The target is CopZ, a bacterial heavy-metal-associated domain protein and putative copper metallochaperone.

Target sequence: MIFEVANIECQNCANTIKNALCDDFGDISIDFSFNPRRLSVELKDDEIEAFKDALSDLGFEVLGQIKP

Starting nanobody, numbered sequentially rather than by an antibody scheme: QVQLVESGGALVQPGGSLRLSCAASGFTFGPIGIRWYRQAPGKEREWVAAIYFRSGYKTYEDSVKGRFTISRDDARNTVYLQMNSLKPEDTAVYYCAAQEVYYDYDSGYPYVYEHWGQGTQVTVSS

Predicted starting complex, target first:
Amino acid sequence: MIFEVANIECQNCANTIKNALCDDFGDISIDFSFNPRRLSVELKDDEIEAFKDALSDLGFEVLGQIKP
Amino acid sequence: QVQLVESGGALVQPGGSLRLSCAASGFTFGPIGIRWYRQAPGKEREWVAAIYFRSGYKTYEDSVKGRFTISRDDARNTVYLQMNSLKPEDTAVYYCAAQEVYYDYDSGYPYVYEHWGQGTQVTVSS
């Protein structure tokens, strides 16, 4: 699934997110060709709110989800 | 000063149980959660389980699902790993780790500092 995420300004922000969360939630990728940036991660339905909360704890807010 | 202290490691027989403790203190902002890792001799350190404090979310590596349970005692600022149905392949040094988020005013980016305990030995052998 793909989220629009605030405040991912550079690779250092992307590295912070990946280093903090990839062990727990799986592989994360960030696409800098969009503004706001788009974050891709494979989540089960019961993981979505926990992932959004974890991003918020790191200072990155989910603005929305990209629909297929 | 941040301190993470693991305890509860022991020698147990296959099929046995242990409860590990991770006592945490000295954080400036508090960690977002606690993780358990383990390292067997001659192997890479592997992730085992995590708990996130705000959401209460818990997640486990596949080989320990249904056998291990991570939990938190809010009153004691301690995280536990209950390990049931232990197998010889669970033998390892177990580490707890915590991530603390710092906001660098000058850079404008959050930094994560990862704090580690010293480890506790778990040995599963007949």
């Amino acid at each position: 699934m793909i989220f629009e995420v605030a405040n991912i300004e550079c690779q250092n922000c992307a590295n912070t997110i990946k280093n903090a969360l990839c062990d727990d939630f799986g592989d994360i990728s960030i696409d800098f060709s969009f503004n706001p940036r788009r974050l891709s991660v494979e989540l089960k339905d019961d993981e979505i709110e926990a992932f959004k909360d974890a991003l918020s704890d790191l200072g990155f807010e989910v603005l929305g989800q990209i629909k297929p | 000063q941040v301190q993470l202290v693991e305890s509860g490691g022991a020698l147990v027989q296959p099929g046995g149980s242990l409860r590990l403790s991770c006592a945490a203190s000295g954080f400036t902002f508090g960690p977002i959660g606690i993780r358990w890792y383990r390292q067997a001799p001659g192997k890479e350190r592997e992730w085992v389980a995590a708990i996130y404090f705000r959401s209460g979310y818990k997640t486990y590596e596949d080989s320990v699902k249904g056998r291990f349970t991570i939990s938190r005692d809010d009153a004691r600022n301690t995280v536990y790993l209950q390990m049931n149905s232990l197998k010889p392949e669970d033998t390892a040094v177990y580490y707890c780790a915590a991530q603390e988020v710092y906001y660098d005013y000058d850079s404008g980016y959050p930094y994560v500092y990862e704090h580690w305990g010293q480890g506790t030995q778990v040995t599963v052998s007949s």

The structures here are modeled, so read every effect on binding as a prediction, not a measurement.

## Mutant 1: Positions 55 and 57

With Ser55→Asn and Tyr57→Phe in the binder's CDR2, affinity for the target will probably stay put. Asn55 keeps serine's contact with target Ala50 and adds a hydrogen bond to target Asp53. Phe57 still rests against target Phe25, Glu47 and Ala50, but has no hydroxyl to bond with Glu47. The gain and loss may cancel, or both may matter little. The starting design remains the current lead.

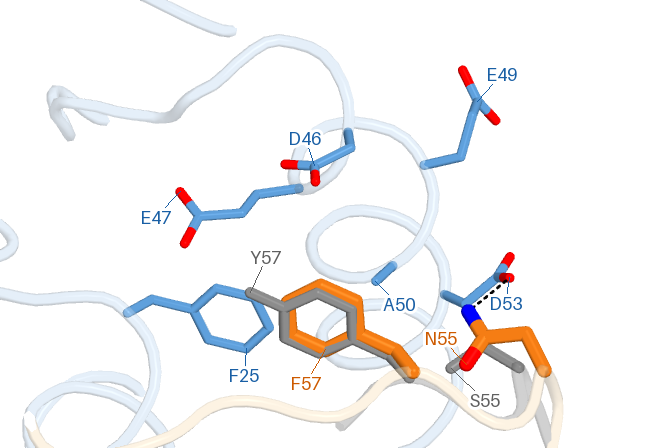
Tyr57→Phe and Ser55→Asn near target Phe25, Glu47, Ala50 and Asp53, with old side chains in gray, new ones in orange and target residues in blue. In every panel, a dashed line is a polar contact in that particular model; the text counts only contacts that most of the models share.

## Mutant 2: A pair in CDR3

Introducing Tyr103→Phe and Glu114→Leu is predicted to raise binding. Tyr103 has no stable partner, whereas Phe103 settles against target Leu58 and Gly59, a nonpolar spot that plausibly suits a ring without a hydroxyl. Position 114 stays off the interface, though losing its negative charge could help against this acidic target.

Elsewhere, binder Arg54 gains a hydrogen bond to target Ser56, while binder Arg35 and Gln99 lose some packing. Both mutations carry forward in the new lead.

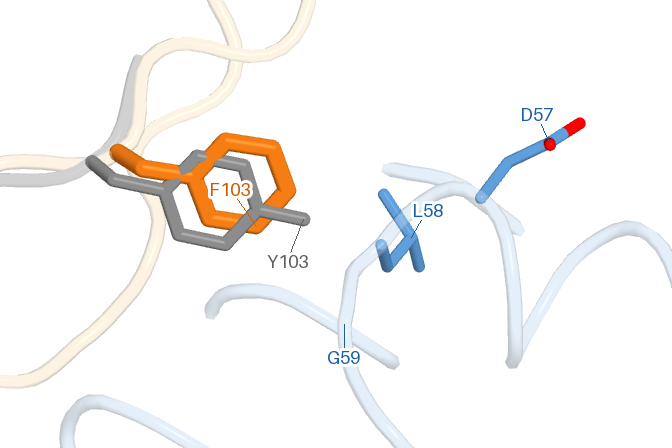
Tyr103→Phe beside target Asp57, Leu58 and Gly59.

## Mutant 3: Positions 57 and 110

The predicted affinity of the Tyr57→Arg, Pro110→Leu mutant comes out far behind the current lead. In the lead, Tyr57 lies against target Phe25, Glu47 and Ala50. Binder Pro110 touches target Leu58 and Phe60, and its backbone hydrogen-bonds to target Thr16.

The mutant cannot be placed reliably on the target, so its contacts are unknown. Losing the aromatic ring, the loop-stiffening proline or both could be responsible.

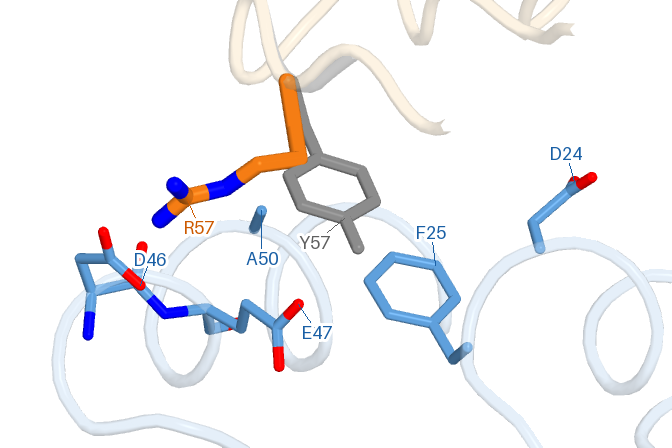
Tyr57→Arg, overlaid on the lead's pose, near target Phe25, Glu47 and Ala50.

## Mutant 4: Two tyrosines and a threonine

With Tyr57→Asn, Thr59→Arg and Tyr109→Thr, affinity will probably fall sharply. Asparagine and threonine are much smaller than the rings they replace, which meet target Phe25, Glu47 and Ala50 from position 57 and target Asn12 and Cys13 from position 109. Binder Thr59 hydrogen-bonds to the backbone of target Asp24, where arginine might be too bulky despite its attractive charge. No trustworthy pose emerges to check these ideas against.

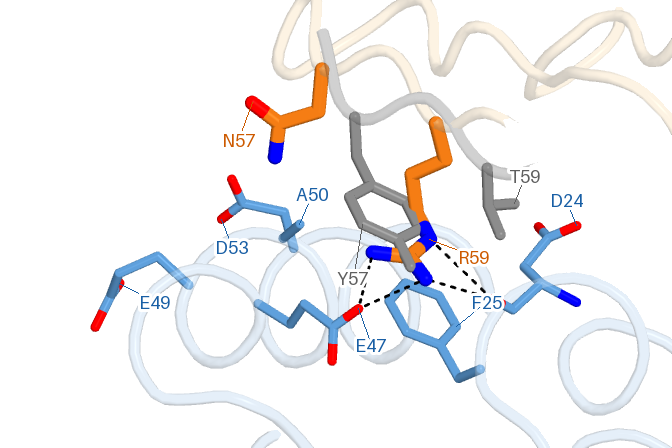
Tyr57→Asn and Thr59→Arg near target Asp24, Phe25, Glu47 and Ala50.

## Mutant 5: Across CDR2 and CDR3

Introducing Tyr52→Arg, Ser55→Asn, Gln99→Leu and Tyr109→Gly is expected to lower binding severely. The lead's Tyr52 nestles among target Leu21, Asp24, Phe25 and Ala54, a largely hydrophobic site that may be a poor home for arginine. Gly109 removes the ring that meets target Asn12 and Cys13, and Leu99 cannot make glutamine's hydrogen bond to the backbone of target Ala20.

Asn55 is tolerated in mutant 1, making it a less likely cause, but the pose is too uncertain to say more.

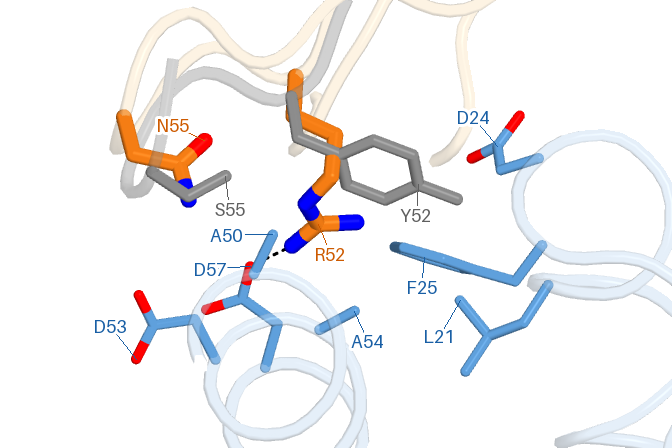
Tyr52→Arg and Ser55→Asn near target Leu21, Asp24, Phe25, Asp53 and Ala54.

## Mutant 6: Positions 33, 106 and 107

Set against the current lead, the mutant carrying Gly33→Ala, Asp106→Ser and Ser107→Arg comes out ahead in predicted affinity. None of these positions touches the target consistently, before or after. Binder Tyr57 gains a hydrogen bond to the backbone of target Asp24, while binder Arg35 and Trp47 lose theirs to target Ala20 and Asp24, respectively.

The contacts don't explain the gain. A more positive CDR3 may complement the acidic target, or alanine may steady CDR1. All three mutations join the lead.

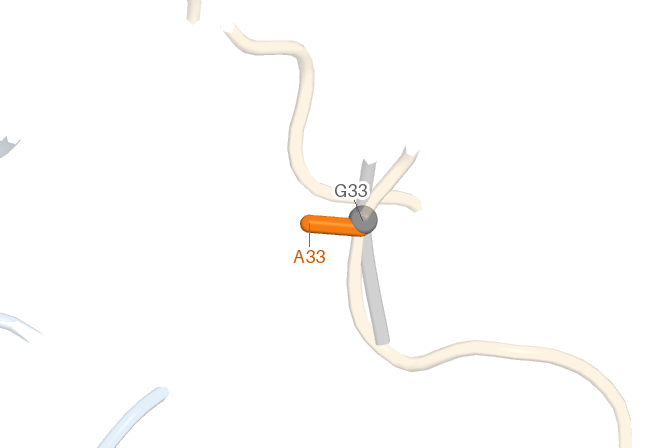
Gly33→Ala, with no target residue close enough to draw.

## Mutant 7: Positions 57 and 101

With Tyr57→Phe and Val101→Pro, affinity will probably hold about level. Phe57 keeps the ring's packing but gives up hydrogen bonds to target Asp24 and Glu47, suggesting that the ring matters more than the hydroxyl. Binder Val101 sits against target Leu58, whereas proline only grazes that residue and target Asp57. Binder Ile32 picks up contact with Leu58, perhaps compensating. The lead is unchanged.

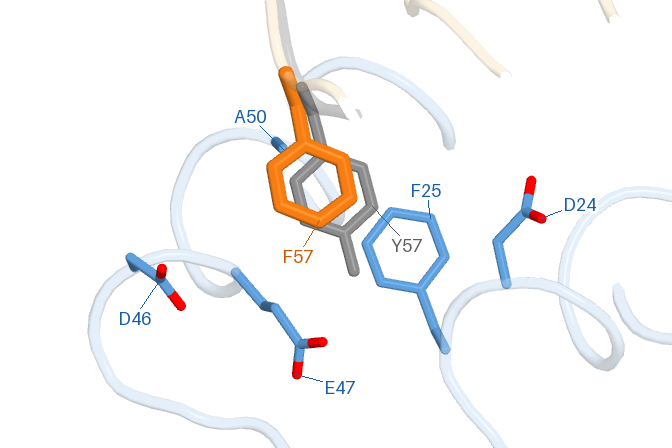
Tyr57→Phe beside target Asp24, Phe25, Glu47 and Ala50.

## Mutant 8: A CDR2 cluster and position 99

Introducing Arg54→Ser, Ser55→Phe, Tyr57→Trp and Gln99→Leu is predicted to lower binding. Arg54 forms a salt bridge with target Asp57 and hydrogen-bonds to target Ser56 and the backbone of Asp53. Serine manages only a hydrogen bond to Asp57.

Phe55 spreads over target Glu49, Ala50 and Asp53, Trp57 keeps tyrosine's packing without its hydrogen bonds, and Leu99 hardly reaches target Ala20. Losing a positive charge and adding greasy bulk along an acidic helix is a plausible explanation, though no single mutation is isolated.

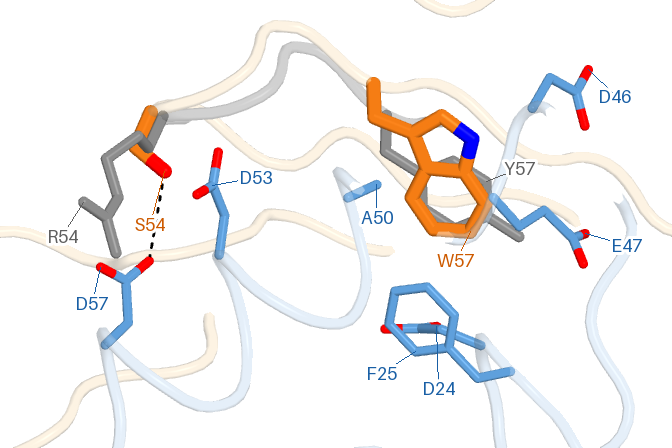
Tyr57→Trp and Arg54→Ser near target Phe25, Glu47, Asp53 and Asp57.

## Mutant 9: Positions 57, 99 and 109

The computed affinity of the Tyr57→Phe, Gln99→Leu, Tyr109→Gly mutant trails the current lead. Phe57 again preserves the ring contacts, and Leu99 trades a hydrogen bond to the backbone of target Ala20 for packing against that residue. Gly109, however, gives up target Asn12 and Cys13 with nothing in return. That loss, perhaps along with a floppier loop, is the likeliest cause.

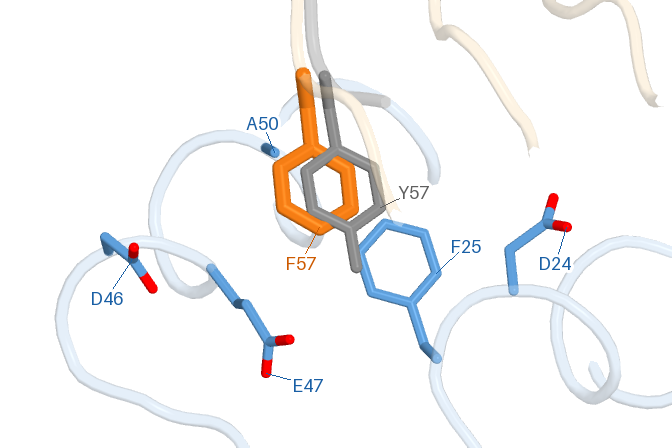
Tyr57→Phe with target Asp24, Phe25, Glu47 and Ala50.

## Mutant 10: Positions 52, 57, 58 and 99

With Tyr52→Phe, Tyr57→Phe, Lys58→Thr and Gln99→Leu, affinity will probably stay about the same. Phe52 loses the hydrogen bond to target Asp24 but still fills the site lined by target Leu21, Phe25 and Ala54. Phe57 and Leu99 pack as in mutant 9, and binder position 58 stays clear of the target.

Their tolerance here adds to the suspicion around Gly109, although the accompanying mutations differ. Nothing is carried forward.

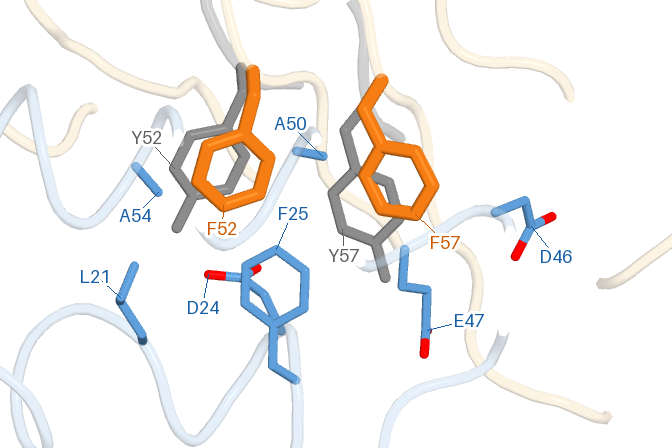
Tyr52→Phe and Tyr57→Phe near target Leu21, Asp24, Phe25, Glu47 and Ala54.

## Mutant 11: All three loops

Introducing Arg35→Phe, Ser55→Gly, Phe103→Gly and Pro110→Asn is expected to cut binding drastically. Phenylalanine cannot replace Arg35's salt bridge to target Asp24. The other mutations remove side chains that meet target Ala50, Leu58, Gly59 and Phe60, and may loosen the binder's loops too. The model finds no convincing pose, so these costs can't be separated.

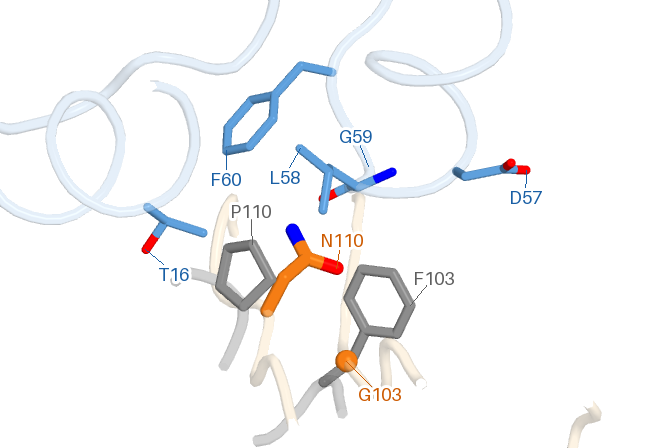
Pro110→Asn and Phe103→Gly, overlaid on the lead's pose, near target Thr16, Leu58, Gly59 and Phe60.

## Mutant 12: Positions 34, 55, 57 and 99

The mutant combining Ile34→Met, Ser55→Asn, Tyr57→Phe and Gln99→Leu comes out ahead of the current lead in predicted affinity. Asn55 swaps serine's contact with target Ala50 for a hydrogen bond to target Asp53. Phe57 keeps its packing, Leu99 leans on target Ala20, and position 34 has no lasting target contact either way.

Binder Arg35 also gains a hydrogen bond to the backbone of target Ala20, and binder Tyr37 one to target Asp23. Those bonds appear in mutants 8 to 10 as well, so they can't explain the improvement alone. The credit goes to the combination, and all four mutations enter the lead.

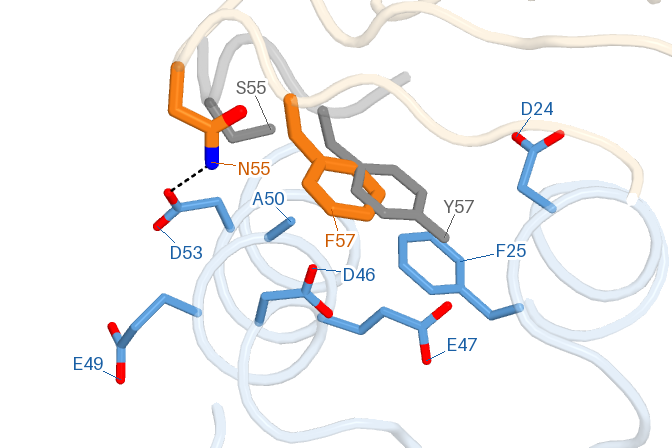
Tyr57→Phe and Ser55→Asn beside target Phe25, Glu47, Ala50 and Asp53.

## Mutant 13: Tyrosines in CDR3

With Phe103→Tyr and Arg107→Tyr, affinity will probably decrease. Phe103 rests on target Leu58, while tyrosine only brushes it, echoing mutant 2 in reverse. Position 107 stays away from the target but loses its positive charge, and binder Arg35 loses a salt bridge to target Asp23. Poorer packing and weaker charge attraction could both contribute.

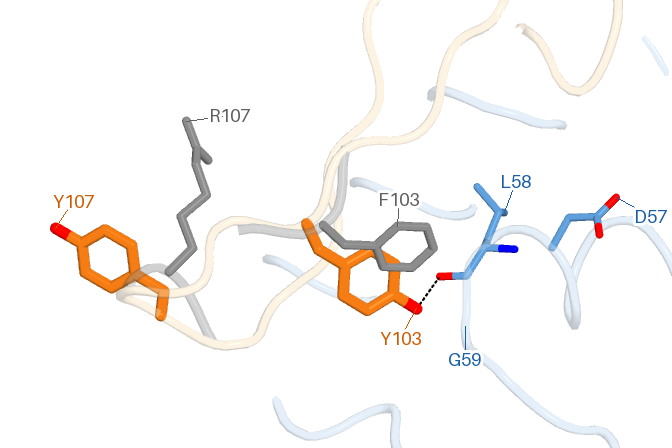
Phe103→Tyr and Arg107→Tyr, shown with target Asp57, Leu58 and Gly59.

## Mutant 14: Positions 59, 101 and 103

Introducing Thr59→Ala, Val101→Trp and Phe103→Leu is predicted to lower binding steeply. Binder position 59 is marginal both before and after. Trp101 keeps valine's contact with target Leu58 and reaches target Asp57, but Leu103 loses hold of Leu58.

The hydrogen bonds from binder Arg54 to target Ser56 and from binder Pro110 to target Thr16 also disappear. One reading is that the bulky tryptophan displaces its neighbors while leucine fails to stand in for the ring.

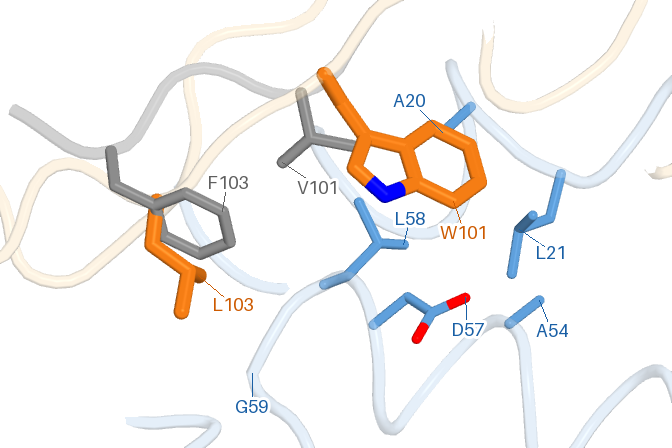
Val101→Trp and Phe103→Leu near target Asp57, Leu58 and Gly59.

## Mutant 15: Two asparagines

The expected affinity of the Arg35→Asn, Ala50→Asn mutant lands far behind the current lead. The lead's Arg35 forms salt bridges with target Asp23 and Asp24 and hydrogen-bonds to the backbone of target Ala20. Asparagine has neither its charge nor its reach. The binder's Ala50 just skims target Asp24, and a larger residue might crowd it. Without a dependable pose, both explanations remain inferences.

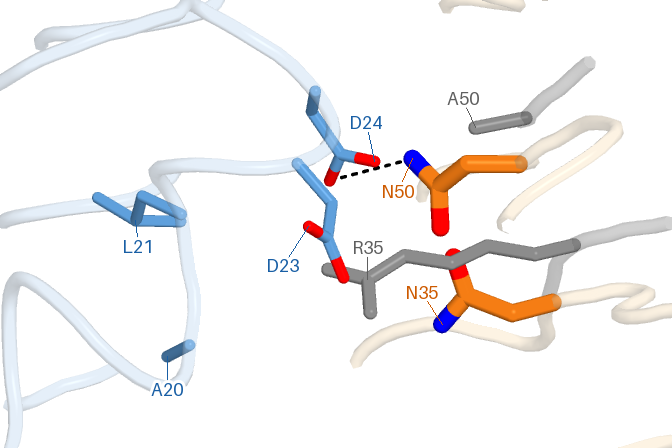
Arg35→Asn and Ala50→Asn near target Ala20, Leu21, Asp23 and Asp24.

## Mutant 16: Positions 50, 54, 101 and 110

With Ala50→Asn, Arg54→Glu, Val101→Leu and Pro110→Tyr, affinity will probably drop a long way. Glu54 would put a negative charge beside target Asp53 and Asp57, both salt-bridge partners of the lead's arginine. Tyr110 replaces the compact proline at target Thr16 and Phe60, while Asn50 and Leu101 add bulk near target Asp24 and Leu58. Charge repulsion is a natural suspect, but the modeled complex is too uncertain to confirm it.

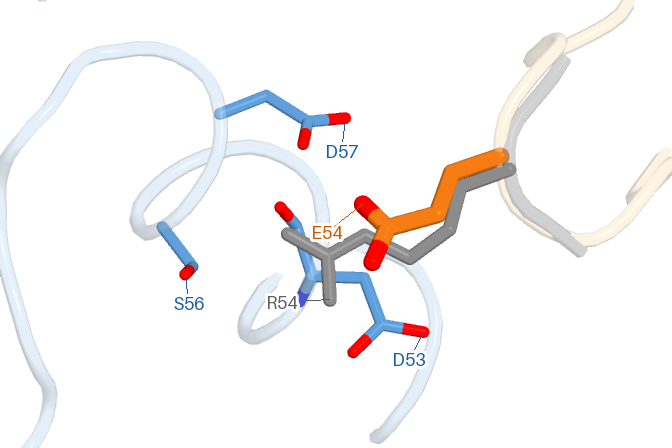
Arg54→Glu, overlaid on the lead's pose, beside target Asp53, Ser56 and Asp57.

## What CopZ wants from a binder

The best design is mutant 12, with a confidently modeled interface and predicted binding far better than the start. It carries Gly33→Ala, Ile34→Met, Ser55→Asn, Tyr57→Phe, Gln99→Leu, Tyr103→Phe, Asp106→Ser, Ser107→Arg and Glu114→Leu.

Final sequence: QVQLVESGGALVQPGGSLRLSCAASGFTFGPIAMRWYRQAPGKEREWVAAIYFRNGFKTYEDSVKGRFTISRDDARNTVYLQMNSLKPEDTAVYYCAALEVYFDYSRGYPYVYLHWGQGTQVTVSS

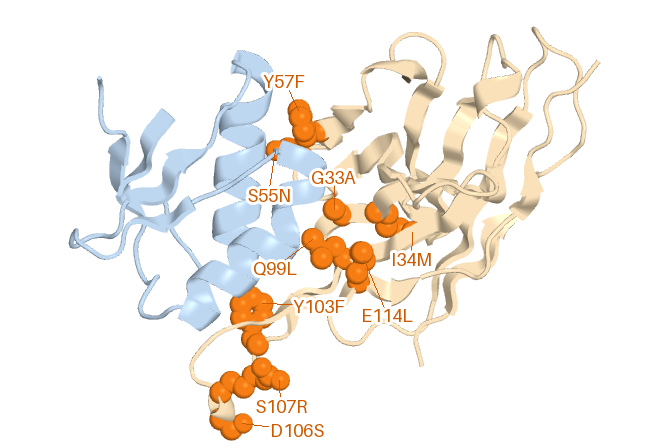
The final complex, with the target in pale blue, the binder in pale orange and side chains that differ from the start as orange spheres.

The predictions favor positive charge facing the target's aspartates: binder Arg35 at target Asp23 and Asp24, and binder Arg54 at target Asp53 and Asp57. Binder Tyr37, Trp47 and Asn55 add hydrogen bonds to these acidic patches.

They also favor aromatic rings at binder positions 52 and 57, around target Phe25, where the hydroxyls appear optional. In CDR3, the preferred arrangement puts a compact Val101 and a nonpolar Phe103 on target Leu58, Tyr109 by target Asn12, and Pro110 at target Thr16 and Phe60. Binder Leu99 fits against target Ala20, though its own benefit is unproven. Less negative charge on the rest of CDR3 may help too.

The models argue against replacing either interface arginine, removing the rings at 52, 57, 103 or 109, substituting Pro110, or putting a very large residue at 101. Every mutant changes several positions at once, so these preferences are inferred from combinations.